# An antibody Fv against Pseudomonas acyl-CoA-binding protein

The chosen site on Pseudomonas acyl-CoA-binding protein poses a problem of mixed chemistry. Nonpolar and aromatic residues on its helices lie among acids and bases, so a binder must cover greasy surface without leaving buried charges unpaired.

Target sequence: MNELDQRFKRATEIANRDIGFKPEAAVLLRSYALYKQATIGDIEGERPEPDEVVDIAKYAAWEQLEGMSSDEAKQQYVNLVEKTLAE

Starting Fv: VH: EVQLVESGGGLVQPGGSLRLSCAASGFTYKRPNVHWVRQAPGKGLEWVASIFRKTGYTSYADSVKGRFTISADTSKNTAYLQMNSLRAEDTAVYYCARDPEKKLGNGHFAYWGQGTLVTVSS VL: DIQMTQSPSSLSASVGDRVTITCRASQSILDDLAWYQQKPGKAPKLLIYSASRLQSGVPSRFSGSRSGTDFTLTISSLQPEDFATYYCQQDLLPPITFGQGTKVEIK

Predicted structure:
């Protein structure tokens, strides 16, 4: 496991365990999207139905990352978690 | 008809090793995510490990990190869980599961195997 | 870890009763919560995903809802086949975590 993978894994643990990590909804959506891009890649499948407001937001956040490499998504995830903790 | 079948469970001494298999059939998805979830006798569900086949990313529960390795063989539609340095607390029924990999890629498990029992006892 | 606290841990009910099970997340998980039913000796079965969306083939007497970090599984009229253990599960943030389970028993 390379250094970036280790940092990414540690950041996911911080986001899950550190009681100081309490992101606002926008940050939570972006961390969700970066995690999905890093672990799954580009979004696939159907758009959510118009009344599925949370799913629409999740879809939009992940779609904005389309084309981003797994490594870049991991790096941005790490940066986001570290920034959020500093705030 | 979609089906997941676990195998490789059995009785093993502490410190021993086992390799579990999860054979999939009837799925049309080329790059499935595969998860292992275990349940100790009379206890709840515990996520163990995931492999995200499109990127190859793997993730592990703290309780198994460094001892268990999840892997997959696309040519055989089979995922594996290599379990080393087994402890009594690893005794459980081990299920393999797959998420639907649909539009949101959520990790909710729509497909489960029947489970395979691993018993770690002196 | 994101803790998923289910309540109650067990309940007794009669056929026809309305049953409510709750699951509280220790932090916001948006609507990334699933509910599973498990009968003895069987694998879990997905009932609800994304907090409120019914999985294909699941009877409409099952429903899910969200209020903030509180999630509810409701069975509107309990049937004999609904006596089982129910688990919630989050997957917004790794690692994936399950609630402790709620056993629904015959009164």
């Amino acid at each position: 496991m390379n250094e970036l993978d280790q940092r990414f894994k540690r950041a996911t643990e911080i986001a899950n365990r550190d009681i100081g990590f309490k992101p606002e909804a926008a940050v939570l959506l972006r961390s969700y999207a970066l995690y999905k891009q890093a672990t799954i890649g580009d979004i696939e499948g159907e758009r959510p139905e118009p009344d599925e407001v949370v799913d629409i937001a999740k879809y939009a956040a992940w779609e904005q990352l389309e084309g981003m490499s797994s490594d870049e998504a991991k790096q941005q995830y790490v940066n986001l978690v570290e920034k959020t903790l500093a705030e | 008809e979609v089906q997941l079948v676990e195998s490789g469970g059995g009785l093993v001494q502490p410190g021993g090793s086992l390799r579990l298999s999860c054979a999939a059939s009837g799925f049309t998805y080329k790059r499935p995510n595969v998860h292992w979830v275990r349940q100790a006798p009379g206890k709840g569900l515990e996520w163990v490990a995931s492999i995200f086949r499109k990127t190859g990313y793997t993730s592990y529960a703290d309780s198994v990190k460094g001892r268990f390795t999840i892997s997959a063989d696309t040519s055989k539609n089979t995922a594996y869980l290599q379990m080393n340095s087994l402890r009594a607390e690893d005794t459980a029924v081990y299920y393999c599961a797959r998420d639907p990999e649909k539009k949101l890629g959520n990790g909710h498990f729509a497909y489960w195997g029947q489970g395979t029992l691993v018993t770690v006892s002196s | 870890d994101i803790q998923m606290t289910q309540s109650p841990s067990s309940l007794s009910a009669s056929v026809g009763d309305r049953v409510t099970i709750t699951c509280r997340a220790s932090q916001s998980i948006l609507d990334d919560l699933a509910w599973y039913q498990q009968k003895p000796g069987k694998a879990p079965k997905l009932l609800i995903y994304s907090a409120s969306r019914l999985q294909s083939g699941v009877p409409s007497r099952f429903s899910g809802s969200r209020s903030g970090t509180d999630f509810t599984l409701t069975i509107s009229s309990l049937q004999p086949e609904d006596f089982a253990t129910y688990y919630c599960q989050q997957d917004l943030l790794p690692p994936i975590t399950f609630g402790q389970g709620t056993k629904v028993e015959i009164k």

All structures and binding effects described here were computed rather than measured. Numbering is sequential along each chain. Binder residues are labelled heavy or light, and unlabelled residues belong to the target. Each candidate was built on and compared with the running best, and its mutations were carried forward only where stated.

## CDR-H3, CDR-L1 and CDR-H1

The first candidate, heavy L104→V, shortened a CDR-H3 leucine that rested on D55 and Y59. Predicted binding stayed about level. The valine lay against K58, Y59 and W62, suggesting that either aliphatic side chain suited this partly aromatic patch.

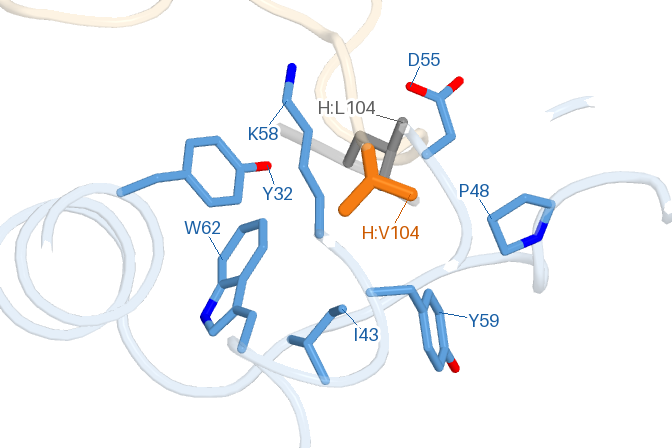
Heavy L104→V near D55, K58, Y59 and W62, with the old side chain gray, the new one orange and target residues blue. The close-ups each come from a single predicted structure, whose polar contacts are dashed; some don't hold up in repeat predictions, and the text doesn't count them.

Light Q27→Y replaced a CDR-L1 glutamine that grazed A15 and N16. The modelled Fv was an essentially unchanged partner. The tyrosine hydrogen-bonded to the A15 backbone, but an exposed bond may gain little over one to water.

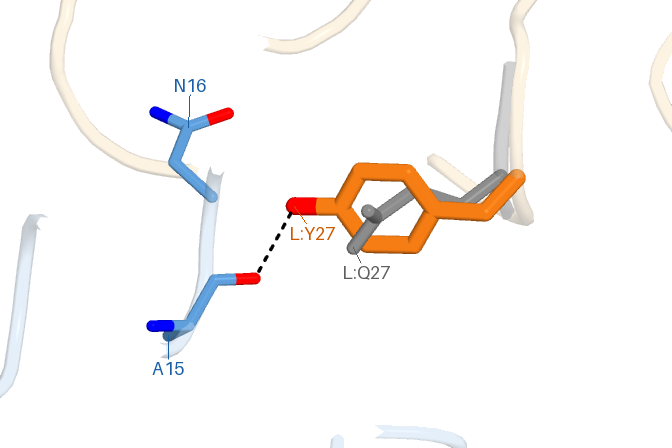
Light Q27→Y beside A15 and N16.

Heavy K103→T/light L30→V altered a lysine at the fringe of G45 and E46 and a leucine lying against L28, L29 and K58. Computed binding was far weaker, and no reliable pose emerged. Lost nonpolar coverage or lost attraction to the acidic loop could have contributed, but the mutations were not separated.

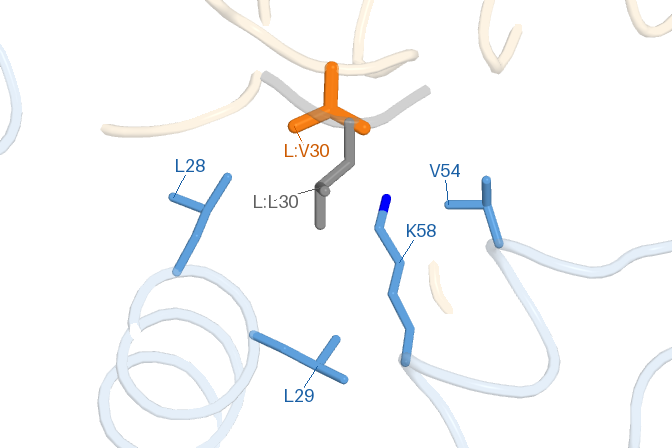
Light L30→V with L28, L29, V54 and K58.

Heavy N33→S trimmed a CDR-H1 residue that only brushed I40. Predicted binding stayed put. The serine made no lasting contact, and there had apparently been little to lose.

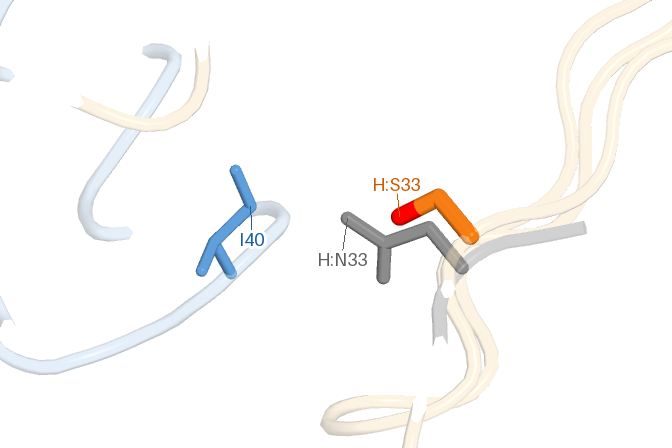
Heavy N33→S near I40.

## CDR-L3 and the heavy-chain loops

Light L93→F changed a leucine whose contact was a backbone hydrogen bond to N16. The resulting Fv was predicted to be a tighter partner and became the running best. The phenylalanine reached L28, and light Q27 gained a hydrogen bond to the A15 backbone. The larger ring probably buried nonpolar surface that leucine had left uncovered.

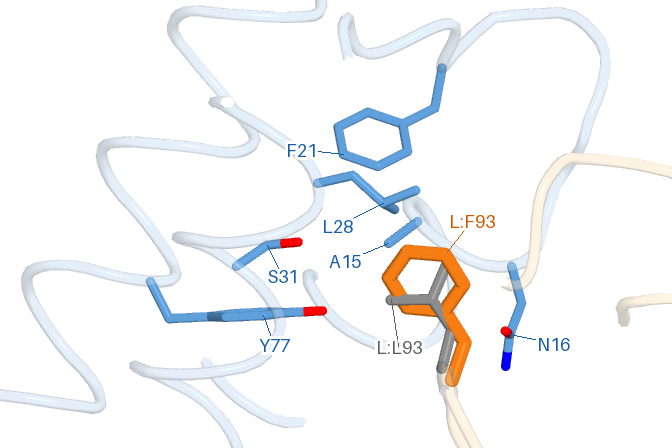
Light L93→F among A15, N16, F21, L28, S31 and Y77.

Heavy N33→L/heavy G107→E combined a change at the edge of I40 with one at a CDR-H3 glycine that had no steady contact. Modelled binding was weaker. The leucine found no partner, while the glutamate formed a salt bridge with K36. Crowding, desolvation or loss of glycine's backbone freedom may have outweighed that bridge, with neither mutation individually implicated.

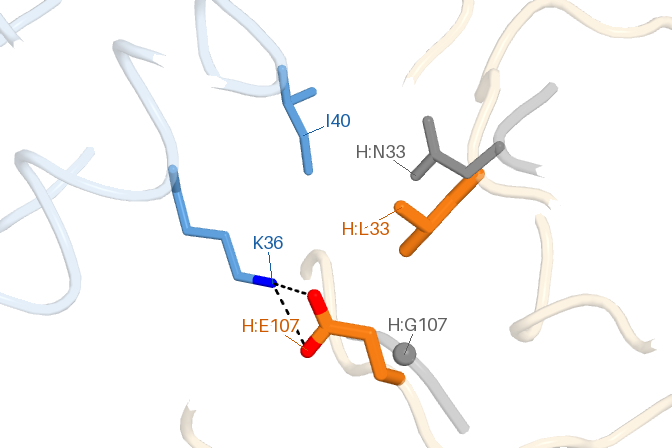
Heavy N33→L/heavy G107→E with K36 and I40.

Heavy F52→Y/heavy Y57→T changed two CDR-H2 rings, the first lying on T39 and I40 and the second on F8 and T39. Predicted binding fell sharply. Heavy Y52 kept its neighbours, whereas heavy T57 retained T39 and hydrogen-bonded to K74 but lost F8. Uncovering F8 was a plausible cost, although the added hydroxyl at heavy 52 could also have mattered.

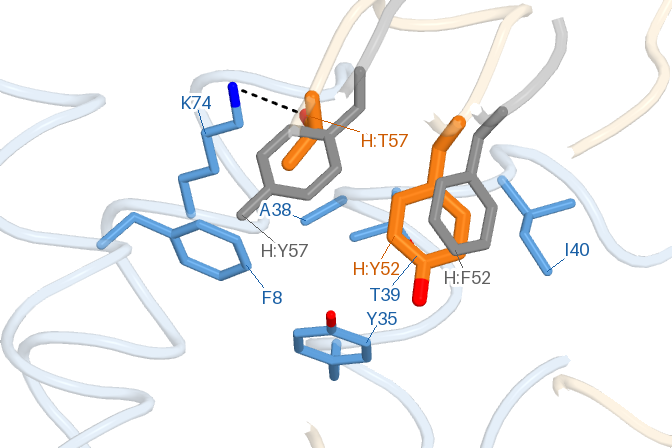
Heavy F52→Y/heavy Y57→T near F8, T39, I40 and K74.

## Charged residues of CDR-L1, CDR-H3 and CDR-H1

Light D31→N/light D32→E altered two aspartates. The first touched V54 and had lain near the like-charged D55 in the starting design, and the second paired with K58. The computed result was a tighter partner, which became the running best. Light N31 kept V54 and hydrogen-bonded to D55 and K58, while light E32 preserved the salt bridge. Nearby, light L30 gained Y32, and light F93 left L28 and bonded to N16 through its backbone. Replacing repulsion with hydrogen bonds was a likely benefit, though neither mutation was tested alone.

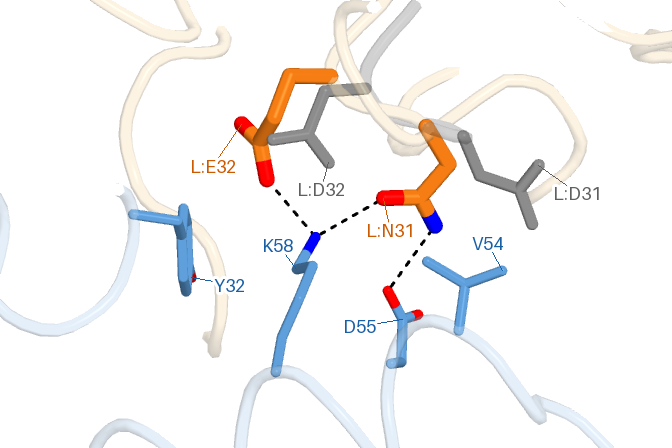
Light D31→N/light D32→E with Y32, V54, D55 and K58.

Heavy K102→Q neutralized a lysine that skimmed G45 and E46. Predicted binding was about the same. The glutamine stayed at the margin of E44, G45 and E46, suggesting that the charge had added little.

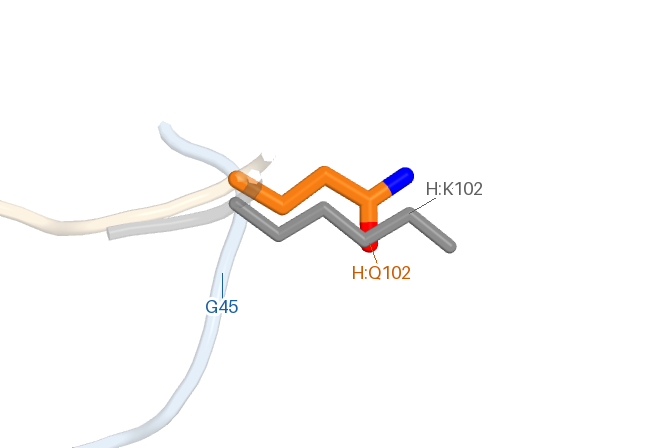
Heavy K102→Q near G45.

Heavy R31→Y replaced an arginine with no persistent target contact. Modelled binding held roughly steady. The tyrosine was likewise out of reach, and the loss of a backbone hydrogen bond from heavy N106 to K36 carried no evident cost.

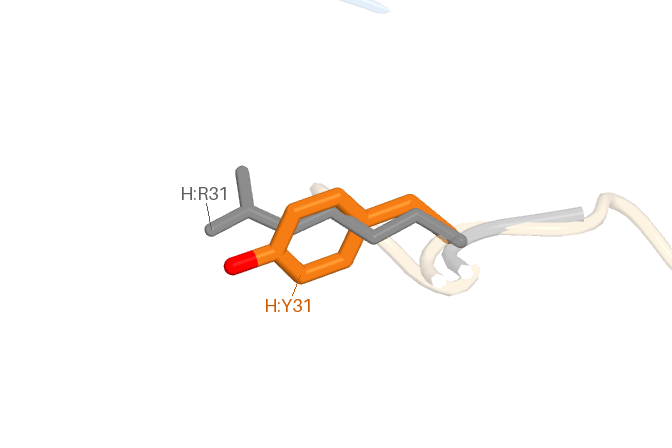
Heavy R31→Y, with no target residue close enough to be drawn.

## CDR-H2 and CDR-L3

Heavy F52→Q exchanged the ring on T39 and I40 for a flexible amide. This Fv was predicted to be a tighter partner and became the running best. The glutamine touched only I40, and the bond from heavy N106 to K36 was lost. However, heavy K54 settled against I40 and bonded to its backbone, and heavy Y29 reached E44. A slimmer side chain may have let these neighbours seat better.

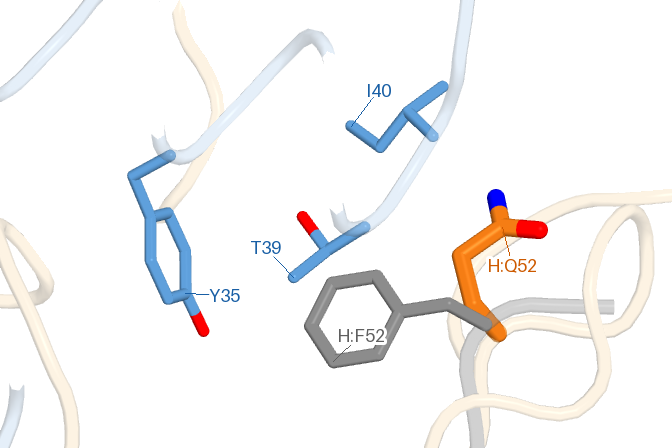
Heavy F52→Q beside Y35, T39 and I40.

Light F93→G removed a ring that by now nestled among A15, S31, Y32, Y35 and Y77. Computed binding was far weaker, and the pose shifted. The glycine only skirted Y35, K36 and T39. Light E32 and light D91 found K36, but heavy K54 lost I40 and heavy Y29 lost E44. Together with the earlier leucine comparison, this suggested that a large ring anchored the Fv here.

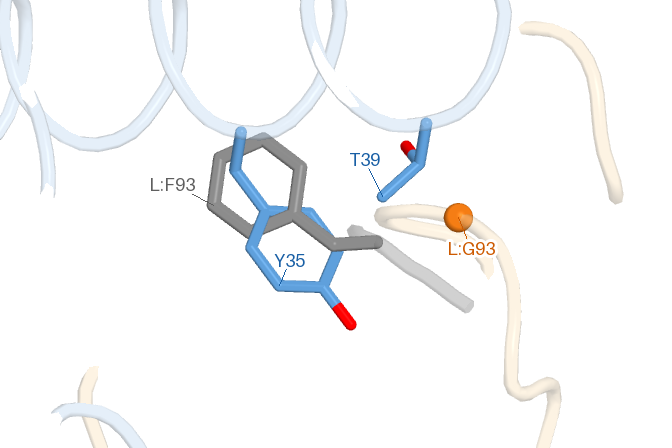
Light F93→G near Y35 and T39, with the old binder laid onto the new pose.

Heavy K54→Y replaced a lysine that lay against I40, hydrogen-bonded to its backbone and formed a salt bridge with E44. Predicted binding went down. The tyrosine held no steady contact, and heavy Y29 lost E44. Aromatic bulk apparently could not substitute for a positive charge beside this acidic loop.

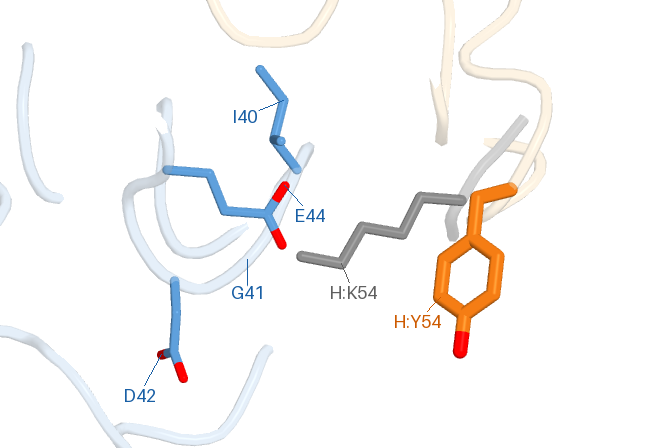
Heavy K54→Y with I40, G41, D42 and E44.

Heavy K54→T put a short polar residue in place of the same lysine at I40 and E44. The modelled Fv was a looser partner. Threonine also failed to engage the target, so the two variants together pointed to a need for lysine's reach and charge.

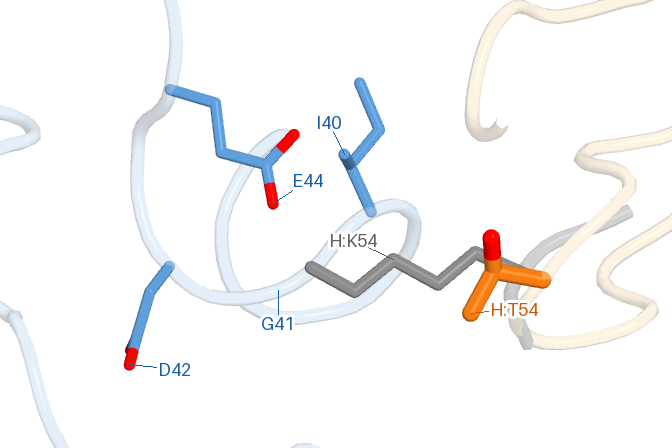
Heavy K54→T with I40, G41, D42 and E44.

Heavy T55→N changed a threonine that hydrogen-bonded to the T39 backbone and leaned on T39 and I40. Predicted binding was much weaker. The asparagine bonded to the backbones of A38 and T39 but lost I40, and heavy Q52 also moved from I40 to T39. Added hydrogen bonding probably could not repay the nonpolar contact offered by threonine's methyl group.

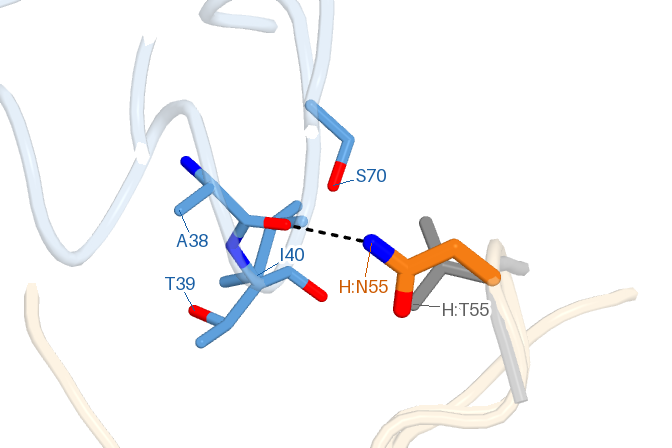
Heavy T55→N near A38, T39 and I40.

Light L92→T shortened a leucine resting on Y32. Computed binding dropped steeply. The threonine merely grazed Y35, and although light E32 moved against Y32, heavy Q52 and heavy K54 both lost I40. The leucine's nonpolar bulk seemed to help seat the whole Fv.

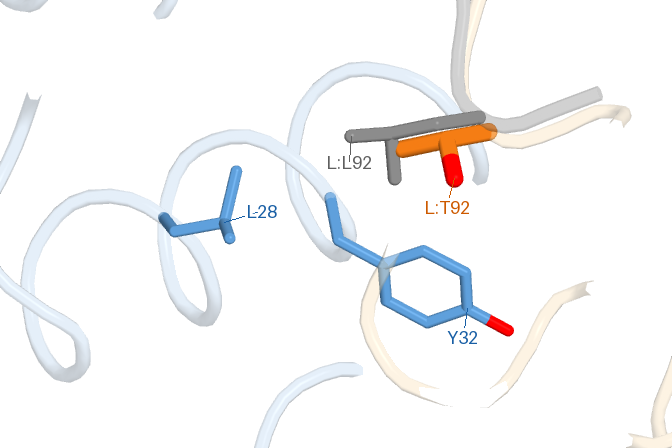
Light L92→T beside L28 and Y32.

## CDR-L2

Light R53→S removed an arginine that lay along E52 and formed a salt bridge with D55. The predicted result was a virtually unchanged partner. The serine kept only a glancing contact with E52, suggesting that this peripheral ion pair had been worth little in water.

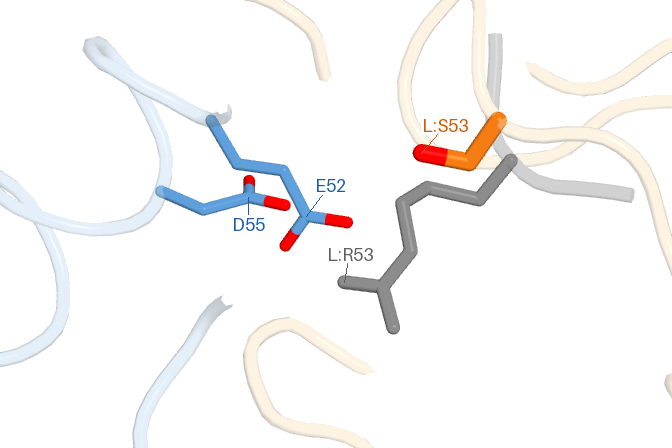
Light R53→S near E52 and D55.

## What the target favored

The best design overall carried heavy F52→Q and light D31→N/D32→E/L93→F. It was predicted to bind far better than the starting Fv, with a confidently modelled interface.

Final Fv: VH: EVQLVESGGGLVQPGGSLRLSCAASGFTYKRPNVHWVRQAPGKGLEWVASIQRKTGYTSYADSVKGRFTISADTSKNTAYLQMNSLRAEDTAVYYCARDPEKKLGNGHFAYWGQGTLVTVSS VL: DIQMTQSPSSLSASVGDRVTITCRASQSILNELAWYQQKPGKAPKLLIYSASRLQSGVPSRFSGSRSGTDFTLTISSLQPEDFATYYCQQDLFPPITFGQGTKVEIK

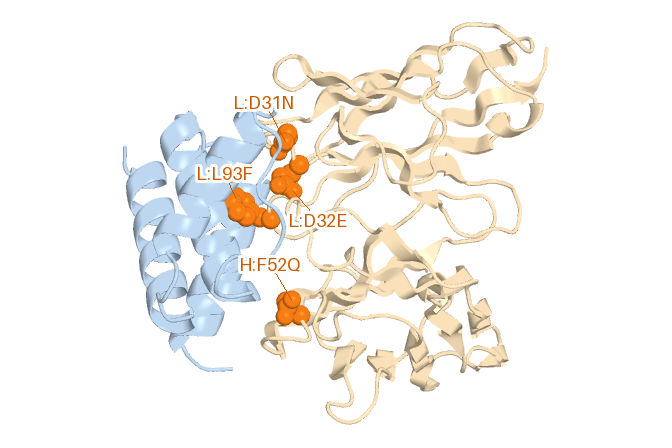
The final complex, with the target pale blue, the binder pale orange and side chains that differ from the start shown as orange spheres.

The predictions favored a nonpolar anchor from CDR-L3, with a large aromatic ring at light 93 among A15, Y32, Y35 and Y77, and leucine at light 92 against Y32. Around T39 and I40, they favored glutamine over phenylalanine at heavy 52, threonine at heavy 55, and a long cation at heavy 54 to reach E44. Near D55 and K58, they favored a neutral amide at light 31 together with glutamate at light 32. Heavy Y57 and light L30 appeared worth keeping, though the evidence came only from paired mutations.

The predictions argued against shrinking the CDR-L3 anchor, removing the heavy 54 lysine, or trading contact with I40 for extra hydrogen bonds. The single substitutions tried at heavy 31, 33, 102 and 104 and light 27 and 53 made little computed difference, and a new hydrogen bond or salt bridge was no guarantee of stronger predicted binding.